Binder replacements against a CheY-like chemotaxis protein from Rhabdobacter roseus

Target sequence: MMKLQVLLVDDDPVMIVLHKALVTRAALSAEPLVCVNGAEALEVVCQQDDGATVFLILLDINMPVMNGWEFLAAIQEVPVQARIRVCVVTSSIDQSDREQAQTFPQVIGFLTKPLSRHALENLKQHDTLRAFFTDSPA

Starting binder sequence: SKKSKKSKKKAKKILRELLSGVGSPNFIKKLKKELKGMSIDEMRDLYEAILEFDDEEYLRPKIIVLRILMEKIEEKENQ

Predicted starting complex, target first:
């Protein structure tokens, strides 16, 4: 049975606190993992890959050590990439950044900071994620 | 609790002021001065009240206040 692990990847402590609360309140994840750069995120997905976990990564682009573009490039080289889904979360409204993000097969969304509950609830409806959030029949 | 209600009322007032003024330098200066007079526990209570305020229209004001509060709490912890 496949399970979902959410990663919040952002170096801004204010965004981390805000987005962790939103992720929990939107019922996207009760226990999201926090990474402060792309290198930490890469380590988590590689070390915690058990073949049965899908990783949903809410990925900031502008980070020290390994930025979001470098992270996206790095995951192309690892076997877990098939179970990675990325939603880019950035302060940039630049159309060229949106277009660049879309060139990566794992990218399923592009959202601006700060996230809203509405944006997270819409993300749950994505075809590759919806099965993790199915309501029980009455 | 009475303490939680006081912090929630203050949070709503601050967020409302920021929303109407959208990063007004005069209001931010006033806010920083007010926070200097608060104890670390009062600031932590205010921080939690701001974080729990979930009206999406106030997301930008929340970011501003949370950033200021985190800075001021850190300053008092290092004294």
């Amino acid at each position: 049975m496949m399970k979902l692990q959410v990663l919040l990847v952002d170096d801004d402590p204010v965004m981390i606190v805000l987005h962790k609360a939103l992720v929990t309140r939107a019922a996207l994840s009760a226990e999201p993992l926090v990474c402060v750069n792309g290198a930490e995120a890469l380590e988590v997905v590689c070390q915690q890959d058990d073949g049965a976990t899908v990783f949903l990564i809410l990925l900031d682009i502008n980070m020290p050590v390994m930025n979001g573009w470098e992270f996206l490039a790095a995951i192309q080289e690892v076997p877990v990439q098939a179970r990675i889904r990325v939603c880019v979360v950035t302060s940039s409204i630049d159309q060229s950044d949106r277009e660049q993000a879309q060139t990566f097969p794992q990218v399923i969304g592009f959202l601006t900071k700060p996230l809203s509950r509405h944006a997270l609830e819409n993300l749950k409806q994505h075809d590759t994620l919806r099965a993790f959030f199915t309501d029980s029949p009455a | 609790s009475k303490k939680s209600k006081k912090s929630k009322k203050k949070a709503k007032k601050i967020l409302r002021e920021l929303l109407s003024g959208v990063g007004s330098p005069n209001f931010i200066k006033k806010l920083k001065k007010e926070l200097k007079g608060m104890s670390i526990d009062e600031m932590r209570d205010l921080y939690e009240a701001i974080l729990e305020f979930d009206d999406e229209e106030y997301l930008r004001p929340k970011i501003i206040v949370l950033r200021i509060l985190m800075e001021k709490i850190e300053e008092k912890e290092n004294q």

Everything said here about structures and binding comes from computational prediction, not from measurement.

1. The first mutant is Y47K, in helix 3 of the binder, where Tyr47 rests against the target's Val17. Predicted binding is greatly improved over the starting design, and this mutant becomes the baseline. Lys47 only grazes Val17, while the binder's Asp54 gains a contact with the target's Arg25. Removing the bulky ring may let the binder settle differently, though these modest contact changes do not fully explain so large a gain.

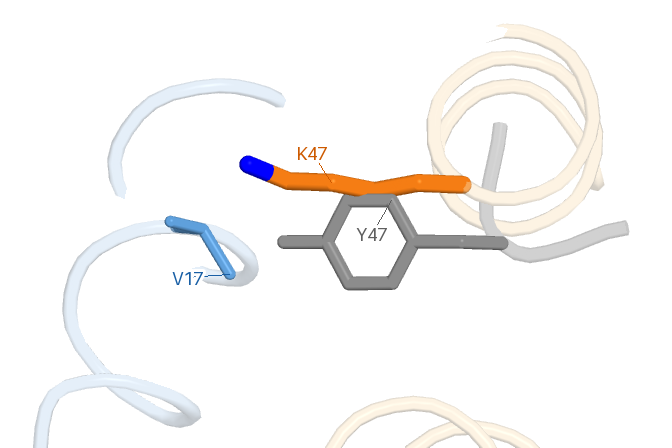
Y47K beside the target's Val17, with the old side chain in gray, the new one in orange and target residues in blue. These views use one predicted model apiece and draw its polar contacts as dashes; the text follows the consensus of the predictions, so the two can differ.

2. E56A changes a binder loop glutamate that lies against the target's Ser116 and hydrogen bonds to the backbone of Arg117 and His118. The replacement is predicted to weaken binding, so the baseline stays. Ala56 makes no lasting contact with the target. A carboxylate is well suited to accepting hydrogen bonds from exposed backbone NH groups at the start of a helix, and a methyl group presumably leaves them without a partner.

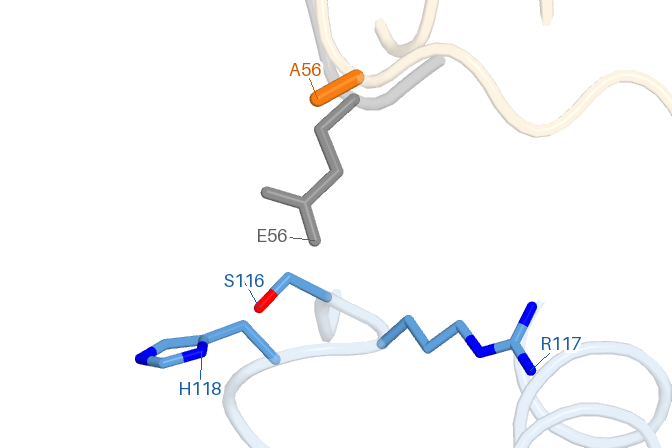
E56A with the target's Ser116, Arg117 and His118.

3. E56R puts a long, positive side chain in place of the same glutamate, the partner of the target's Ser116, Arg117 and His118. Predicted binding is reduced, and Glu56 is kept. Arg56 finds no stable hold on the target either. Length and polarity are apparently not enough, probably because arginine donates hydrogen bonds where this site needs an acceptor.

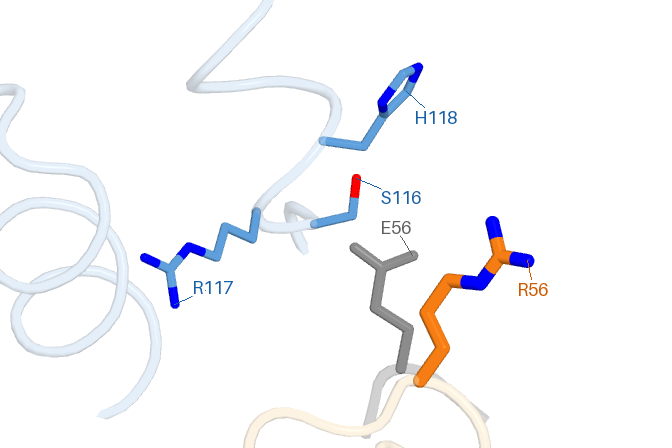
E56R with the target's Ser116, Arg117 and His118.

4. L51A shortens a helix 3 leucine that contacts the target's Val17 and Ala21 and, in the baseline, hydrogen bonds through its backbone to the target's Arg25. This is predicted to be deleterious and is not carried forward. Ala51 only brushes those residues. The binder's Lys62 now meets the target's Leu18, and its Leu66 meets Val17 and Leu18, but these additions seem not to repay the lost hydrophobic packing.

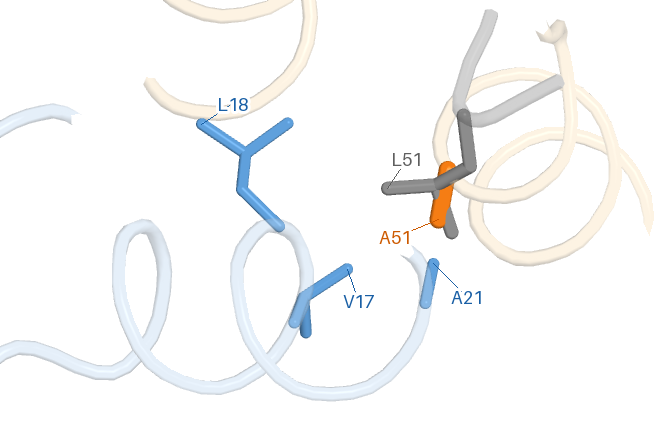
L51A with the target's Val17, Leu18 and Ala21.

5. R67I replaces a helix 4 arginine that forms a salt bridge with the target's Asp12 and leans on Val14. Predicted binding is sharply reduced, leaving the baseline as it is. The binder no longer has a reliable predicted placement, so no new contacts can be read. Isoleucine cannot pair with Asp12, which is a likely cause, and its branching may also fit poorly.

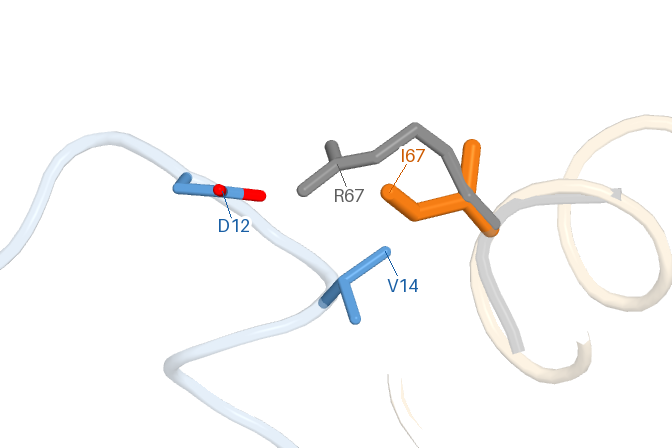
R67I laid onto the baseline pose, with the target's Asp12 and Val14.

6. R67M offers a flexible, unbranched side chain where Arg67 meets the target's Asp12 and Val14. It is predicted to weaken binding greatly, and Arg67 stays. Again there is no trustworthy pose. Methionine resembles the hydrocarbon stem of arginine but lacks its charged tip, so the result points toward the missing salt bridge more than toward branching.

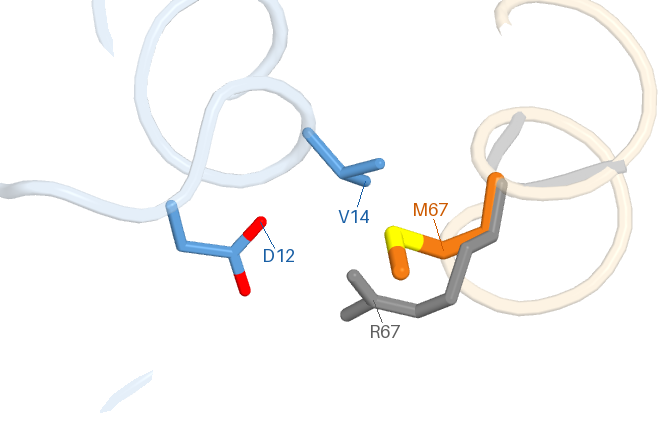
R67M laid onto the baseline pose, with the target's Asp12 and Val14.

7. L51K introduces a charge at the binder leucine that covers the target's Val17 and Ala21 and bonds through its backbone to Arg25. The mutant is predicted to be strongly deleterious and is set aside. Lys51 keeps only the Val17 contact, while the binder's Leu66 gains one with the target's Leu18. Like alanine, lysine covers this nonpolar patch less fully, and placing a positive charge on it, near Arg25, may explain the larger penalty.

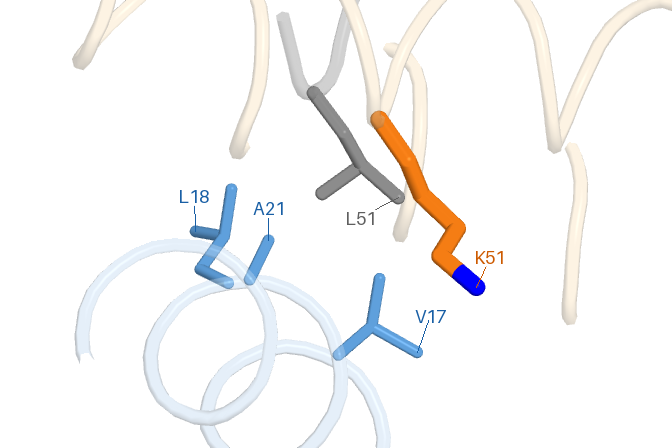
L51K with the target's Val17, Leu18 and Ala21.

8. In M70V, a short, branched residue replaces the helix 4 methionine that spans the target's Pro13, Val14 and Val17. Predicted binding is reduced, so Met70 remains. Val70 touches only Pro13, and the binder's Asp54 loses its contact with the target's Arg25. Valine is hydrophobic too, but it appears too short to reach across this patch.

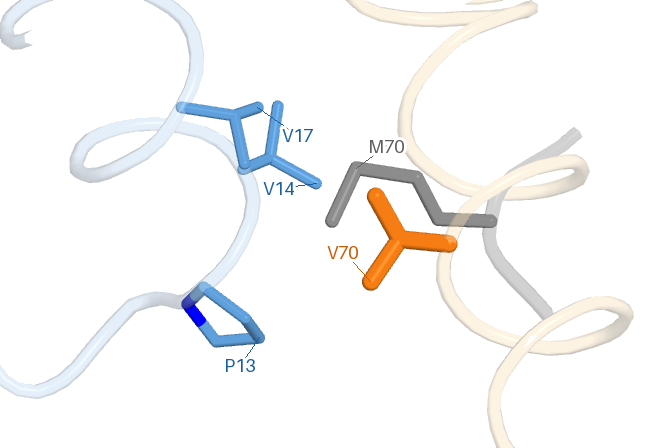
M70V with the target's Pro13, Val14 and Val17.

9. L66M alters a helix 4 leucine that, in the baseline, only skims the target's Val14 and Leu18. The replacement is predicted to strengthen binding and joins Y47K in the new baseline. Met66 sits firmly against both residues, plausibly because its longer, more flexible chain closes a gap. Elsewhere, the binder's Leu51 reaches the target's Leu18 and its Arg60 meets Pro114. The backbone hydrogen bond to the target's Arg25 passes from the binder's Leu51 to Glu52, and Asp54 stops packing against Arg25, so the gain may partly reflect this wider adjustment.

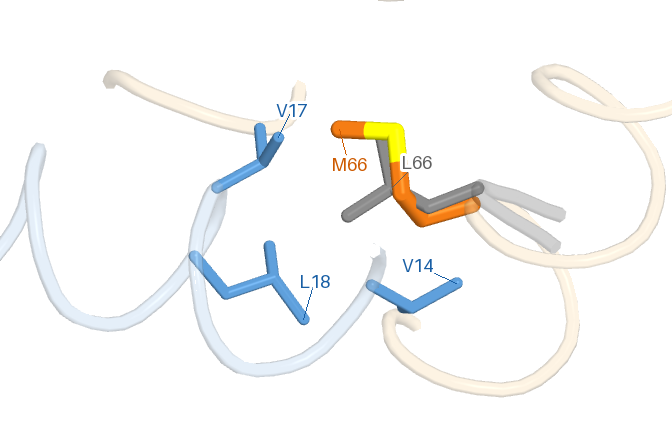
L66M with the target's Val14, Val17 and Leu18.

10. L59A trims a helix 4 leucine lying against Pro114 and Ser116 in a target loop. It is predicted to be deleterious, and the baseline keeps Leu59. Ala59 has only a faint contact with Pro114, and the binder's Glu56 loses its hydrogen bond to the target's His118 backbone. The leucine may therefore both cover the loop and help hold the nearby glutamate in position.

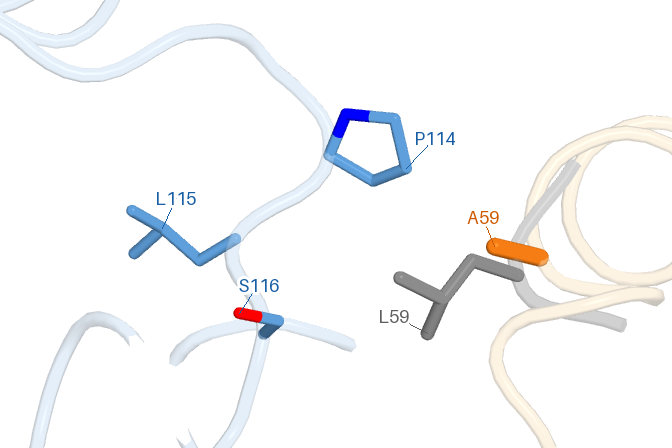
L59A with the target's Pro114, Leu115 and Ser116.

11. I28P places proline in helix 2 of the binder, where Ile28 has no consistent contact with the target. Predicted binding is essentially unchanged, and the replacement is not adopted. Pro28 also stays off the interface. The binder's Glu56 gains a hydrogen bond to the target's Ser116, while its Ile63 loses contact with Leu18. Distance from the target probably explains the tolerance, which says little about how stably the binder would fold.

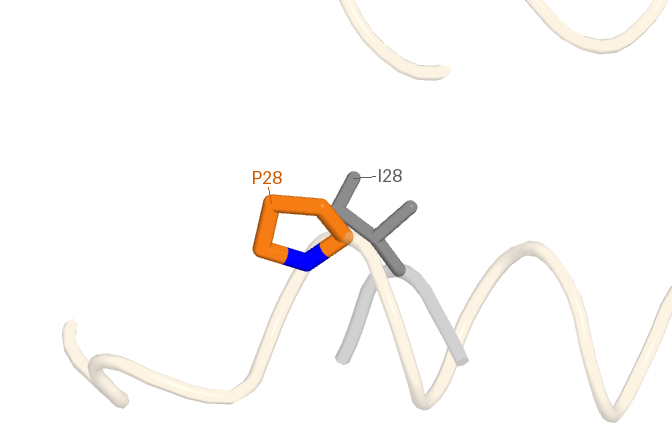
I28P, with no target residue close enough to be drawn.

12. R67N tries a small, polar amide in place of the binder arginine that pairs with the target's Asp12 and touches Val14. Predicted binding is greatly reduced, so the baseline stands. No dependable pose emerges. Asparagine can form hydrogen bonds but is short and uncharged. Together with isoleucine and methionine, it suggests that this position needs a positive charge that reaches Asp12.

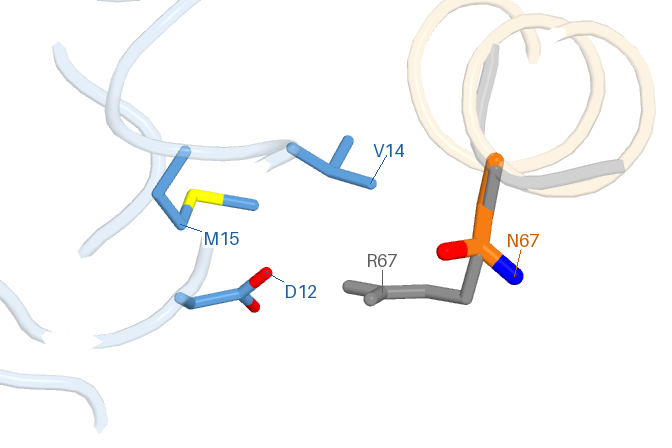
R67N laid onto the baseline pose, with the target's Asp12, Val14 and Met15.

13. E56K reverses the charge of the binder's loop glutamate, which in this baseline contacts the target's Ser116 and hydrogen bonds to the His118 backbone. The change is predicted to weaken binding severely and is dropped. The binder's placement becomes uncertain. Like alanine and arginine, lysine lacks a side-chain acceptor, and its charge may be unwelcome near the target's Arg117. The contacts do not show why its penalty exceeds arginine's, and the two are compared with different baselines.

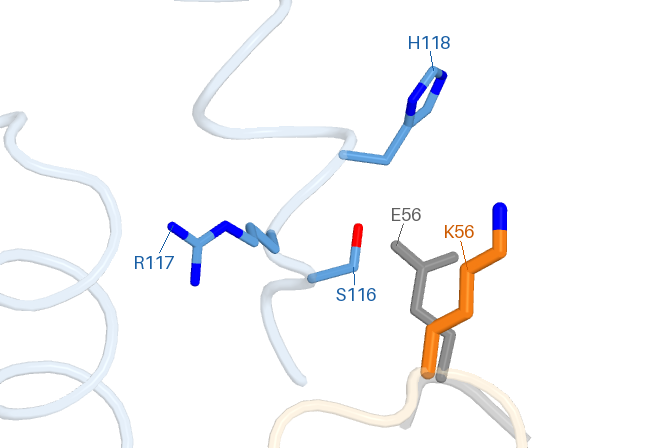
E56K laid onto the baseline pose, with the target's Ser116, Arg117 and His118.

14. I50R replaces a helix 3 isoleucine that makes only glancing contact with the target's Leu18. This mutant is predicted to be highly deleterious, and Ile50 is retained. The complex has no reliable pose, and losing so light a contact hardly accounts for that. Arginine may force a bulky charge into hydrophobic surroundings or disturb the packing between the binder's own helices.

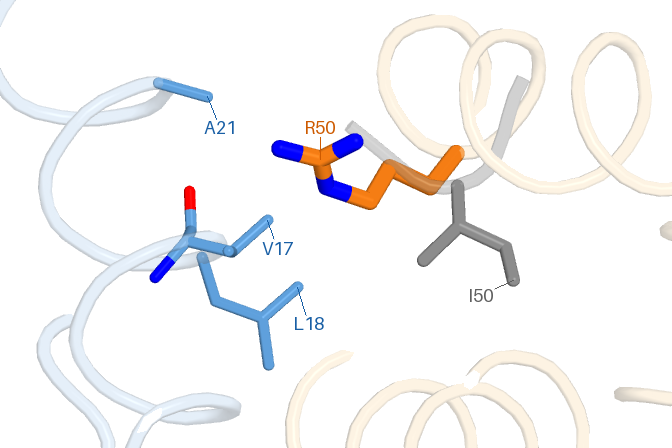
I50R laid onto the baseline pose, with the target's Val17, Leu18 and Ala21.

15. M66H puts an imidazole ring where the binder's Met66 nestles against the target's Val14 and Leu18. Predicted binding is much reduced, and Met66 stays in the baseline. The prediction does not settle on a clear binding arrangement. A rigid, polar ring is likely a poor match for an aliphatic surface that accommodates leucine and prefers methionine.

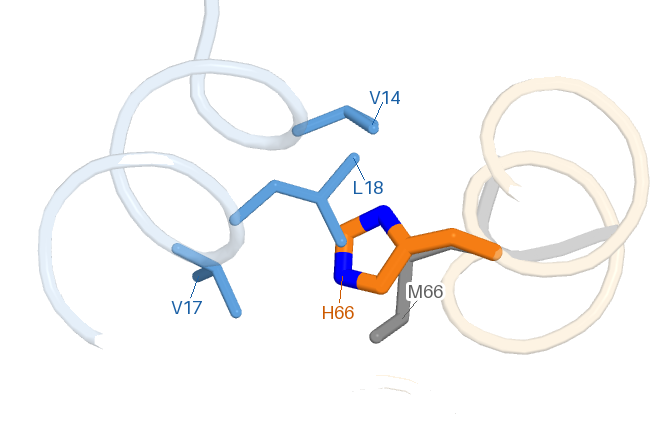
M66H laid onto the baseline pose, with the target's Val14, Val17 and Leu18.

16. M66W brings a large aromatic group to the same binder position, facing the target's Val14 and Leu18. It is predicted to be strongly deleterious, so the baseline holds. The pose is again too uncertain to interpret. Since tryptophan is largely nonpolar, hydrophobicity alone seems insufficient. The series as a whole suggests a confined space best filled by a slim, flexible chain.

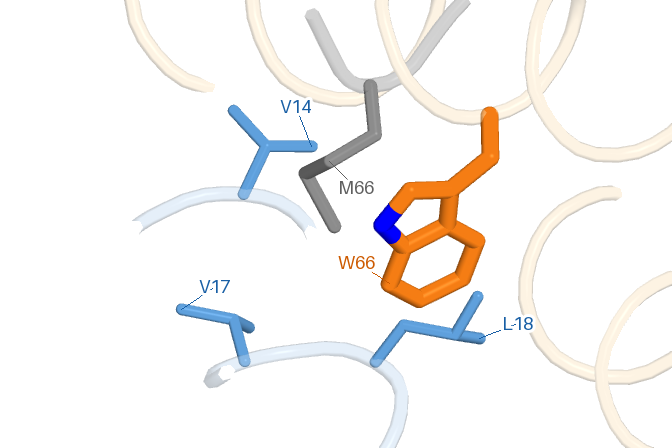
M66W with the target's Val14, Val17 and Leu18.

17. I63V removes one carbon from a helix 4 isoleucine that contacts the target's Met15, Leu18 and Pro114. The replacement is predicted to be beneficial and enters the baseline. Val63 keeps the same partners, while the binder's Leu59 loses its contact with Pro114. The smaller side chain may ease crowding, but the contacts themselves do not explain the improvement.

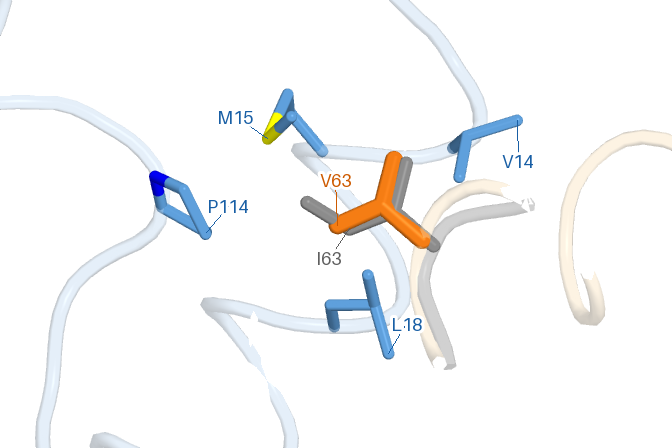
I63V with the target's Val14, Met15, Leu18 and Pro114.

The best design overall combines Y47K, I63V and L66M. Its predicted binding is greatly improved over the starting design, and its interface is modelled with confidence.

Final binder sequence: SKKSKKSKKKAKKILRELLSGVGSPNFIKKLKKELKGMSIDEMRDLKEAILEFDDEEYLRPKVIVMRILMEKIEEKENQ

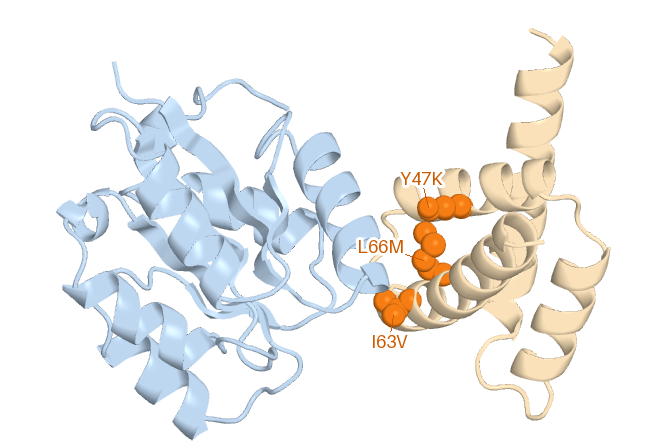
The whole final complex, with the target in pale blue, the binder in pale orange and the side chains that differ from the start as orange spheres.

Against this target, the predictions favor well-fitted, nonaromatic hydrophobic side chains over the patch formed by its Val14, Met15, Val17, Leu18, Ala21 and Pro114. On the binder, that means leucine at 51, a compact valine at 63, and the reach and flexibility of methionine at 66 and 70. Leucine at 59, beside the target's Ser116, and isoleucine at 50 are also worth keeping. At the lightly engaged position 47, lysine is preferred to tyrosine.

Around this patch, the predictions favor specific polar partners: the binder's Arg67 for the target's Asp12, and its Glu56 for the backbone near His118. In the final model, the binder's Asp54 also forms salt bridges with the target's Arg25 and Arg117, and the Glu52 backbone hydrogen bonds to Arg25, though neither binder position is tested by replacement. The changes to avoid, by these predictions, are removing the charge at 67, losing the carboxylate at 56, putting positive charges at 50 or 51, placing rings at 66, and shortening the side chains at 51, 59 or 70.